# Reading an antibody interface on a Chitinophaga DUF6881 protein

An arginine sits in a loop of the target, with the antibody's light chain gathered around it. The target is a DUF6881 domain-containing protein from Chitinophaga, and the binder is an antibody Fv. All structures and outcomes here are computed rather than measured, with each effect judged by comparing predicted interfaces.

Target sequence: MRYLKVIWMHNFDDEPQFIYSEIGDDAYELRKVEIYKDRSFGVASQEFEFGGTALADQQIPDVDAIAGDAEFLPKEITRDEFEDVWSGCINYLAKKR

Starting design: VH: EVQLVQSGAEVKKPGESLKISCKGSGYTFTSYSTHWVRQAPGQRLEWMGSIYTKNGITAYNQKFKDRFVFSLDTSVSTAYLQISSLKAEDTAVYYCARYSVDYLDYWGQGTTVTVSS VL: DIQMTQSPSSVSASVGDRVTITCSASQGLSVFLNWYQQKPGKAPKLLIYHFKRLQSGVPSRFSGSGSGTDFTLTISSLQPEDFATYYCQYGLDMPLTFGGGTKLEIK

Here is the predicted structure of the unmutated complex.
Amino acid sequence: MRYLKVIWMHNFDDEPQFIYSEIGDDAYELRKVEIYKDRSFGVASQEFEFGGTALADQQIPDVDAIAGDAEFLPKEITRDEFEDVWSGCINYLAKKR
Amino acid sequence: EVQLVQSGAEVKKPGESLKISCKGSGYTFTSYSTHWVRQAPGQRLEWMGSIYTKNGITAYNQKFKDRFVFSLDTSVSTAYLQISSLKAEDTAVYYCARYSVDYLDYWGQGTTVTVSS
Amino acid sequence: DIQMTQSPSSVSASVGDRVTITCSASQGLSVFLNWYQQKPGKAPKLLIYHFKRLQSGVPSRFSGSGSGTDFTLTISSLQPEDFATYYCQYGLDMPLTFGGGTKLEIK
Repeated sequence: MRYLKVIWMHNFDDEPQFIYSEIGDDAYELRKVEIYKDRSFGVASQEFEFGGTALADQQIPDVDAIAGDAEFLPKEITRDEFEDVWSGCINYLAKKR
Repeated sequence: EVQLVQSGAEVKKPGESLKISCKGSGYTFTSYSTHWVRQAPGQRLEWMGSIYTKNGITAYNQKFKDRFVFSLDTSVSTAYLQISSLKAEDTAVYYCARYSVDYLDYWGQGTTVTVSS
Repeated sequence: DIQMTQSPSSVSASVGDRVTITCSASQGLSVFLNWYQQKPGKAPKLLIYHFKRLQSGVPSRFSGSGSGTDFTLTISSLQPEDFATYYCQYGLDMPLTFGGGTKLEIK
């Protein structure tokens, strides 16, 4: 299991600026949070999608390969750091429903 | 032990320039971004911007995009803040800080800058 | 930009008191709320991240809680070294925003 935060450096309003990923041992994404410039967000897992966010359909490269693209600033994070962000989003959605 | 050590206090006149250094130790410098935070006397903390130490890409608070320049020397694990055309309102303490996931976990001791005629 | 509103701006308390400081964010997710302690003449120090998690080395008398955009820092039994200014901060890059601070003074 790997956990990543990626900052995507761009000026578009309709693309996420912050991407949090839970990545399985087979390098496929298991959970994802995308956060936009206006603080709106999307989430995805194998069982659930919200906000136009979907799991990647290809294997996620390692952190150094992602960093090779100047638009992306990746960092490995802990499970607890990812889980806090995921839970924050899920709890927000539970209150709205 | 994670440490950020900044250069010493500066006393300057309006119109001069200065360059503050921030040396990181006890961690892989290029694995964290370095952020700059200003605190004018009696005022709140004010985020100035950041530099990503792996590739040198900067982000500036719009307030500070004009006379303030962030730079790096990764060979000595050091970030720099350069201020040109100093004004009296630049009198402040300037901090560097390490940005972990979404928090500033270690801070430099601060550099006091006094600009007076 | 997210605006952070702290209250009170100052509080006087005695050693041993329970102290509560509040912070309100104009928007955003609670997970990105952090607390910093700054003693006079010193750099800020990270105290609490993700609104509730204590940074390593922070005494257990400090705690954080929050819901939505409203947050509380609590010191359960105030010690002499706790007299400082406390800042809340929204920690996601866009831009990082600090509250105005709460100065905790000896009564």

H: and L: mark the binder's heavy and light chains, while target residues, such as that arginine, R39, have no prefix. Numbering is sequential along each chain. Each step mutates the running best, and its mutations carry forward only if it ranks better.

## The light chain and the acidic helix

Q: Step 1 makes L:L29V and L:R53I. How does it compare with the start?

A: It ranks far worse. Originally, L:L29 rests against F41 and Y92, and L:R53 in CDR-L2 forms a salt bridge with D84 on a target helix. The variant cannot be placed reliably, so its contacts are unknown. Isoleucine cannot pair with an acid, which may matter, though neither mutation is tested alone.

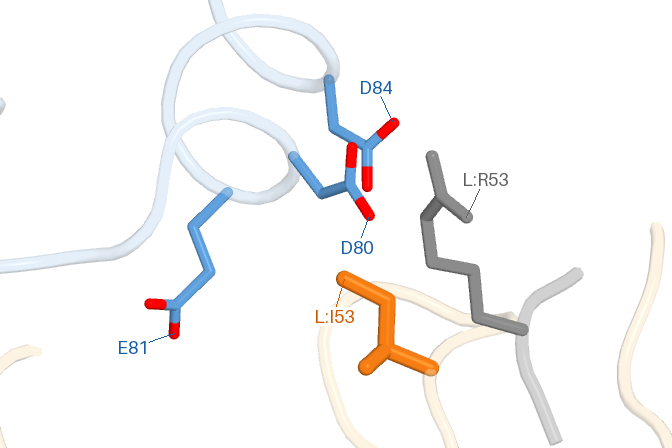
L:R53I beside target D80, E81 and D84, with the old side chain gray, the new one orange and target residues blue. These views use one predicted model apiece and draw its polar contacts as dashes; a bond that most other predictions lack is treated as absent in the text.

Q: What happens with L:H50V and L:D93W in step 2?

A: The design ranks far worse. In the running best, L:H50 touches E81 and hydrogen-bonds to D84, while L:D93 in CDR-L3 lies against F18. No dependable complex emerges for the variant. Valine's side chain cannot make that bond and tryptophan may crowd its neighbours, so either could be responsible.

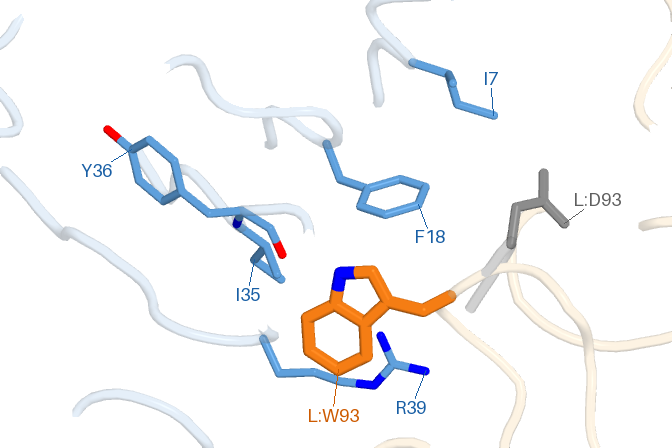
L:D93W near target F18, I35 and R39, with the variant laid onto the earlier design's pose.

Q: Step 3 pairs L:R53Y with L:D93S. Where does it rank?

A: Far worse than the running best. L:Y53 hydrogen-bonds to D84 but gives up the salt bridge. L:S93 leaves F18 for hydrogen bonds with R39 and the Y36 backbone. These neutral bonds may not repay the lost charge pair, although heavy-chain contacts shift too.

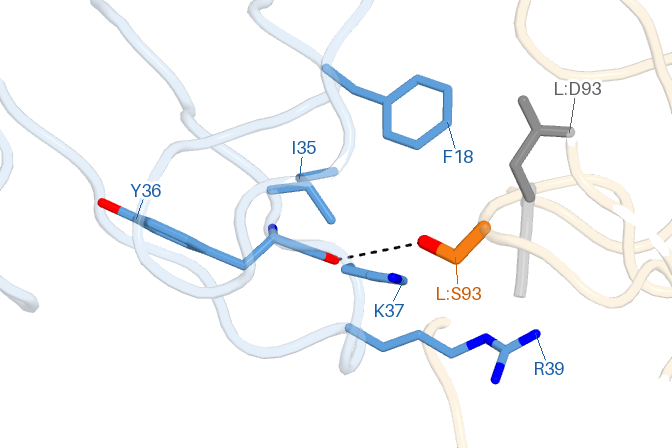
L:D93S near target F18, Y36 and R39, with the old binder laid onto the new pose.

## The CDR3 loops and their neighbours

Q: How does step 4, L:L29V with L:L92N, fare?

A: It ranks about the same. L:V29 keeps F41 and trades Y92 for G88 and C89. L:N92 stays on F18, exchanging leucine's contact with I35 for a hydrogen bond to Y20. Since L:L29V is tolerated here, L:R53I looks the likelier cause in step 1.

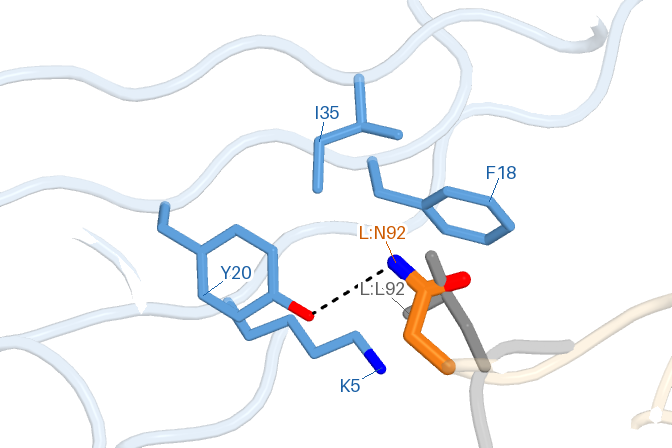
L:L92N among target F18, Y20 and I35.

Q: Step 5 combines H:Y52L, H:S100R and L:L92I. What follows?

A: A far worse ranking. H:L52 still touches M9 and L73, and L:I92 still touches F18 and I35. In CDR-H3, H:S100 only grazes K75, whereas H:R100 forms a salt bridge with E81, which H:V101 no longer touches. The long arginine may disturb its neighbour, but the three mutations cannot be separated.

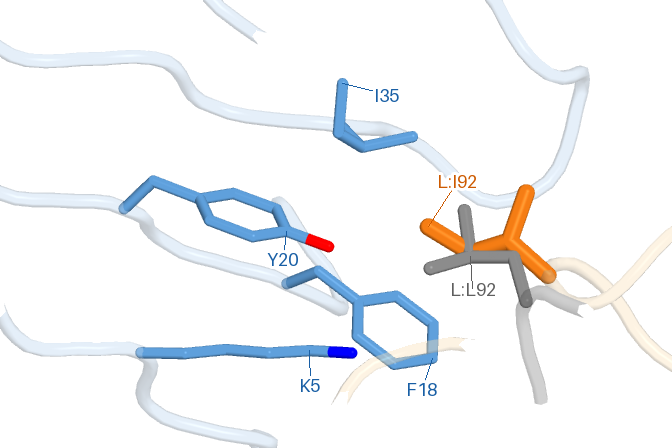
L:L92I among target F18, Y20 and I35.

Q: What do H:S100N and L:R53K do in step 6?

A: Together they rank far worse. H:N100 takes over the backbone hydrogen bond to K5 from H:V101. L:K53 keeps the salt bridge with D84 and adds one with D80, so lost charge is no explanation. CDR-H2 loses some packing on M9 and L73, but the contacts give no clear cause.

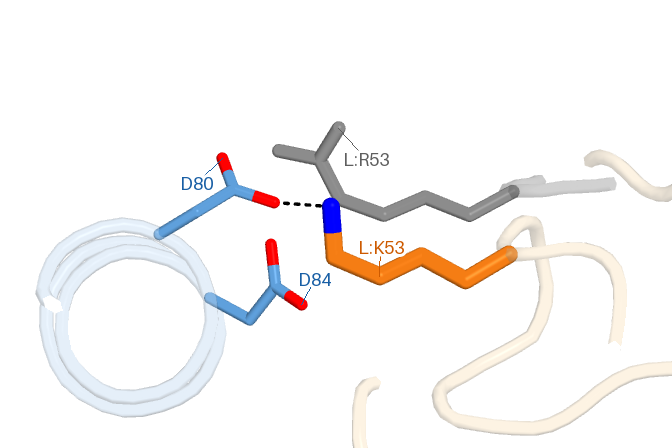
L:R53K beside target D80 and D84.

## CDR-H2 and the surface around L73

Q: Step 7 makes H:T34I and H:I57V. Does the ranking move?

A: It stays about level. Neither H:T34 nor H:I34 keeps hold of the target. H:I57 lies on M9, while the shorter H:V57 lies on L73, plausibly an even trade of hydrophobic partners. The starting design remains the running best.

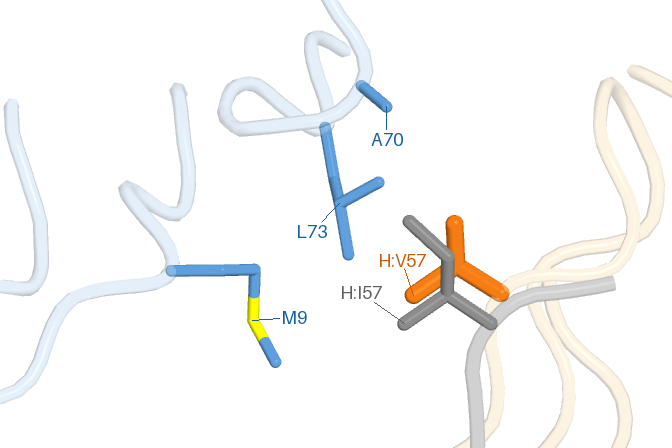
H:I57V near target M9, A70 and L73.

Q: What comes of H:K54R with H:S100G in step 8?

A: The design ranks better, and both mutations carry forward. H:K54 rests on A67, whereas H:R54 reaches D64 for a salt bridge, a role suited to arginine's long, broad side chain. H:G100 only brushes K75, as serine does, but nearby H:D102 gains a salt bridge with K5. Glycine may let the loop settle differently, though the credit belongs to the pair.

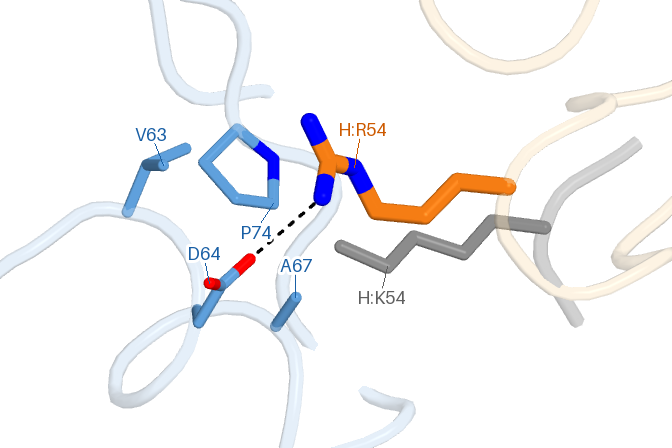
H:K54R near target V63, D64 and A67.

## CDR-L1 and the surface around R39

Q: Step 9 introduces H:Y99E and L:S30L. How does it rank?

A: Better, and this becomes the running best. L:S30 has no lasting contact, while L:L30 lies across I35, R39 and F41, a largely nonpolar surface that suits leucine. L:Q27 and the L:G28 backbone gain hydrogen bonds to R39, although L:L29 leaves F41 and Y92. H:Y99 skims K5, and H:E99 skims both K5 and K75, where its negative charge might also help.

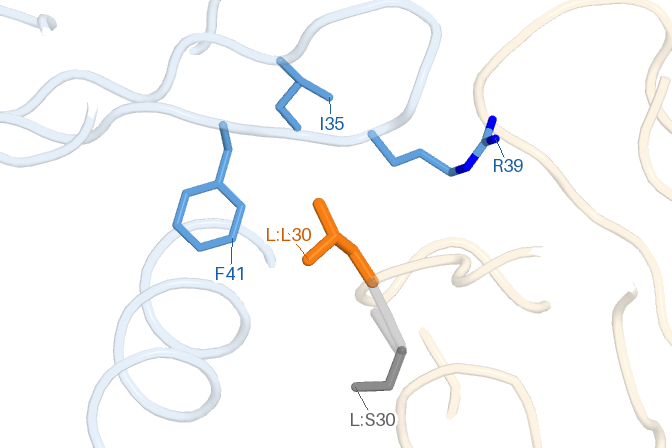
L:S30L beside target I35, R39 and F41.

Q: Where do L:Q27D and L:R53K leave the design in step 10?

A: At about the same rank, so neither is kept. L:D27 turns the hydrogen bond with R39 into a salt bridge. L:R53 by now pairs with both D80 and D84, while L:K53 holds only D84. A gain and a loss may cancel. Lysine can evidently be tolerated, which casts some suspicion on H:S100N in step 6.

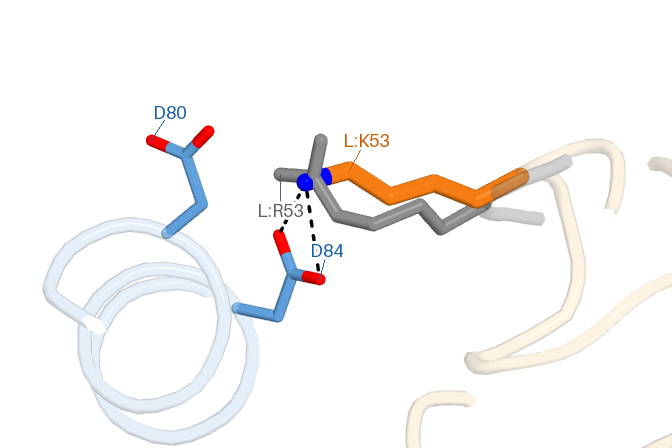
L:R53K next to target D80 and D84.

Q: Step 11 brings H:I57S and L:L30F. What is the result?

A: It ranks far worse. H:S57 touches L73 in place of M9. L:F30 loses leucine's hold on I35, R39 and F41, and the bond from L:Q27 to R39 disappears. The rigid ring may not fit where leucine does, though the smaller, polar H:S57 could contribute.

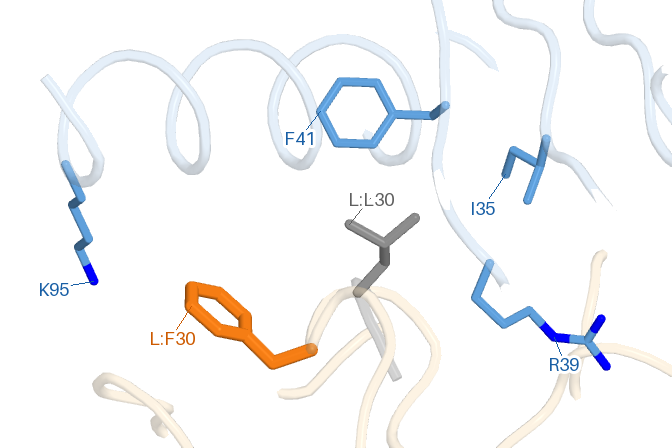
L:L30F with target I35, R39, F41 and K95.

## Heavy and light loops across the strands and helix

Q: How do H:V101Q and L:R53S fare in step 12?

A: The pair ranks far worse. H:V101 sits against K75, I77 and E81, and glutamine swaps K75 for Y20. L:S53 offers a hydrogen bond to D84 in place of salt bridges with D80 and D84. Losing the positive charge beside these acids is a plausible cost, as is putting a polar group near I77.

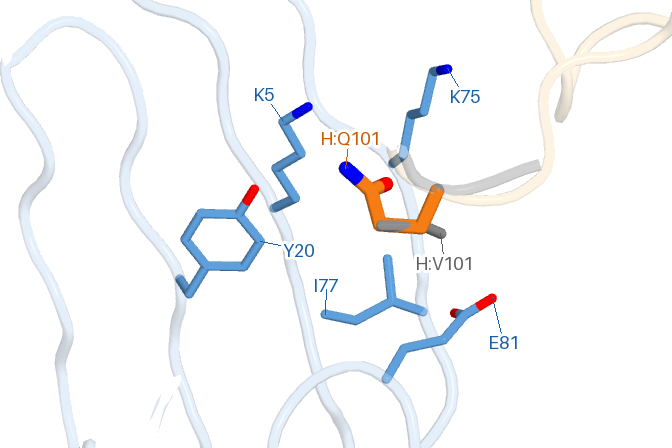
H:V101Q among target Y20, K75, I77 and E81.

Q: Step 13 makes H:S31G and H:I57K. What happens to the ranking?

A: It is essentially unchanged. H:S31 bonds to K75 through its backbone, which glycine does too. H:K57 lies on M9 as isoleucine does, presumably using its hydrocarbon stem. The salt bridge from H:R54 to D64 goes, while one from H:E99 to K5 appears.

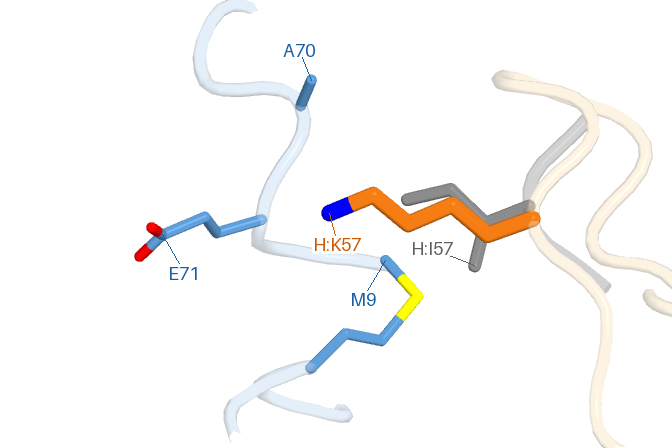
H:I57K near target M9, A70 and E71, with the old binder laid onto the new pose.

Q: What about L:R53T with L:L92F in step 14?

A: This variant ranks far worse. L:L92 touches F18, and phenylalanine extends that contact to Y20 and I35. L:T53 hydrogen-bonds to D84 but loses arginine's salt bridges. The wider packing apparently fails to offset the missing charge, or brings a cost of its own.

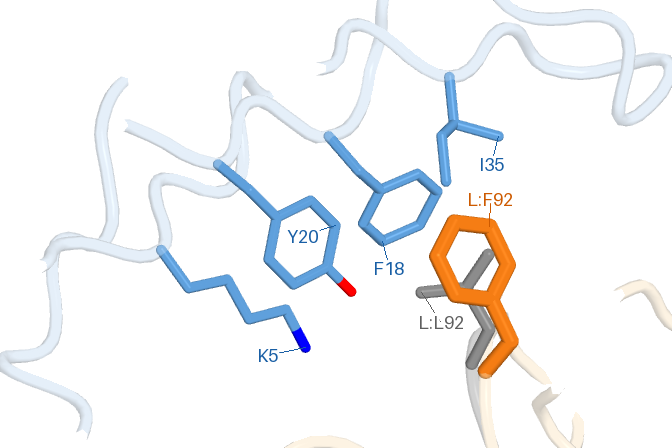
L:L92F among target F18, Y20 and I35.

Q: Step 15 combines H:I57K, H:E99R and L:R53Y. How does it compare?

A: It ranks far worse, with no trustworthy placement on the target. H:I57K, at the M9 contact, is tolerated in step 13, so the others are likelier causes. H:E99R puts a positive charge at a position near K5 and K75, and L:R53Y removes one from beside D80 and D84.

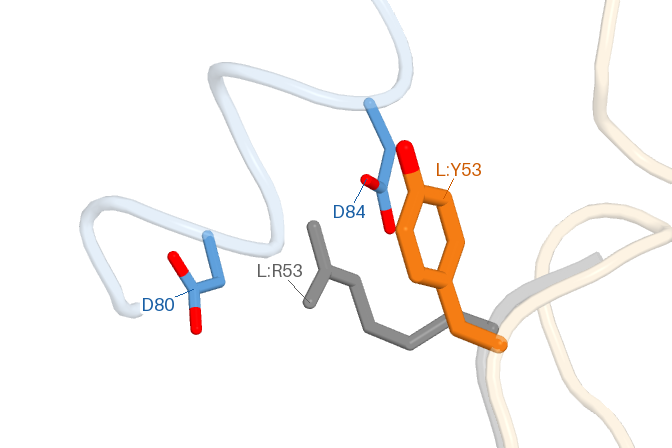
L:R53Y near target D80 and D84, with the variant laid onto the earlier design's pose.

Q: What follows from H:Y32D, H:L104F and L:L96Y in step 16?

A: The design ranks better, and all three join the running best. In CDR-H1, H:Y32 simply leans on K75, whereas H:D32 forms a salt bridge with it. The other two positions make no lasting target contact before or after, but might adjust how the loops sit. The charge pair is the most visible explanation, though it is not isolated.

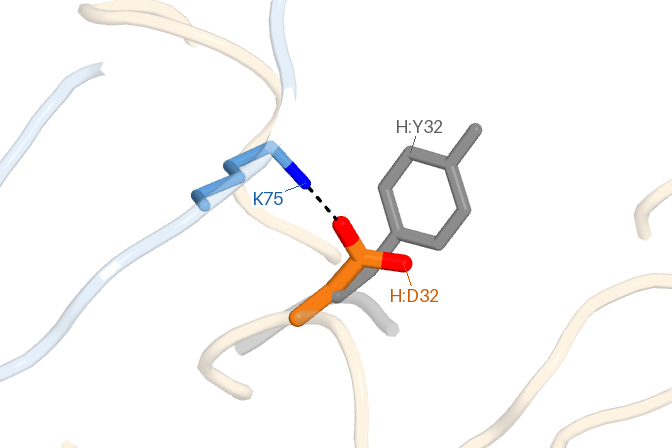
H:Y32D beside target K75.

Q: Step 17 makes H:I57V, L:Y49N and L:H50N. Where does it land?

A: It ranks far worse. H:V57 moves from M9 to L73, as it does without evident harm in step 7. The framework residue L:Y49 and its neighbour L:H50 both lie against E81, and neither asparagine does. The hydrogen bond to D84 passes from L:H50 to L:N49, suggesting that the rings supply packing which small amides cannot replace.

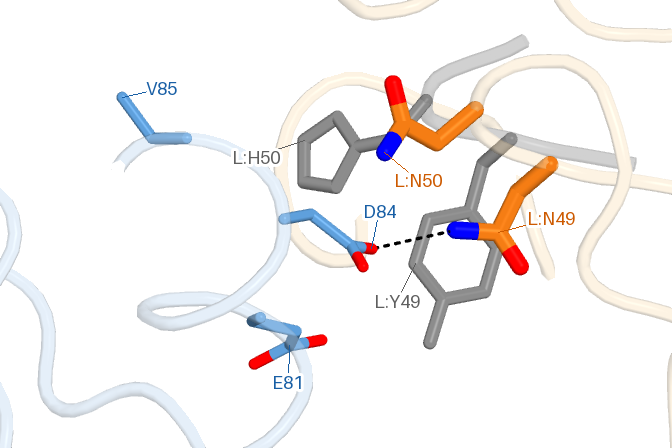
L:H50N and L:Y49N near target E81, D84 and V85.

Q: How does step 18, H:V101M with H:D102W, rank?

A: Far worse. In the running best, H:V101 nestles against K75, I77 and E81, while H:D102 pairs with K5 and hydrogen-bonds to Y20. The variant's position is too uncertain to read contacts from. Both replacements are larger, and tryptophan removes a charge, so crowding and a lost salt bridge are reasonable guesses.

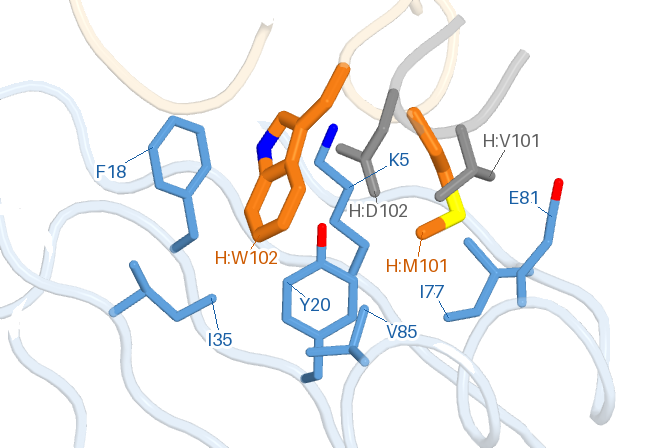
H:V101M and H:D102W among target K5, Y20, I77 and E81.

## The whole interface

The overall best is the design from step 16, which ranks far better than the start and has a confidently predicted interface. It carries H:Y32D, H:K54R, H:Y99E, H:S100G, H:L104F, L:S30L and L:L96Y.

Final design: VH: EVQLVQSGAEVKKPGESLKISCKGSGYTFTSDSTHWVRQAPGQRLEWMGSIYTRNGITAYNQKFKDRFVFSLDTSVSTAYLQISSLKAEDTAVYYCAREGVDYFDYWGQGTTVTVSS VL: DIQMTQSPSSVSASVGDRVTITCSASQGLLVFLNWYQQKPGKAPKLLIYHFKRLQSGVPSRFSGSGSGTDFTLTISSLQPEDFATYYCQYGLDMPYTFGGGTKLEIK

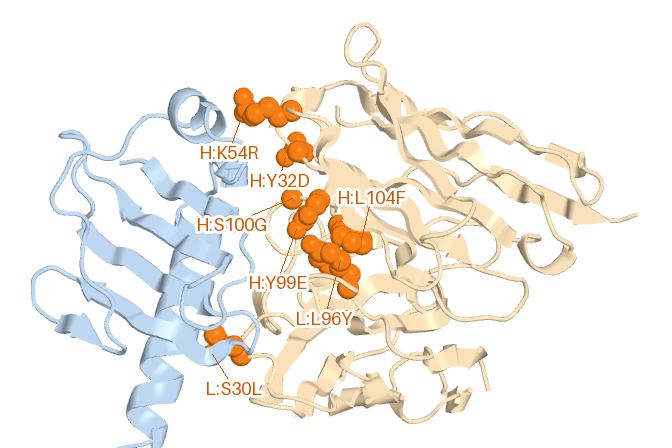
The final complex, with the target pale blue, the binder pale orange and side chains that differ from the start as orange spheres.

The predictions favor charges matched to each patch of the target. L:R53 meets D80 and D84, H:R54 meets D64, and the acidic H:D32 and H:D102 meet K75 and K5. Around E81 they favor the rings of L:Y49, L:H50 and H:Y103, and around R39, hydrogen-bond partners such as L:Q27 and L:Y90.

Between these polar contacts, they favor hydrophobic side chains of fitting size: L:L30 on F41, L:F32 on Y20, I35 and V85, and the compact H:V101 on I77, with glycine just before it. H:I57 appears more forgiving.

The most consistent warning is against a neutral replacement for L:R53, since every such variant ranks far worse. The predictions also disfavor designs that enlarge H:G100, H:V101, H:D102 or L:L30, or that remove the ring of L:H50. Because the mutations always come in combination, these preferences are inferences about predicted binding.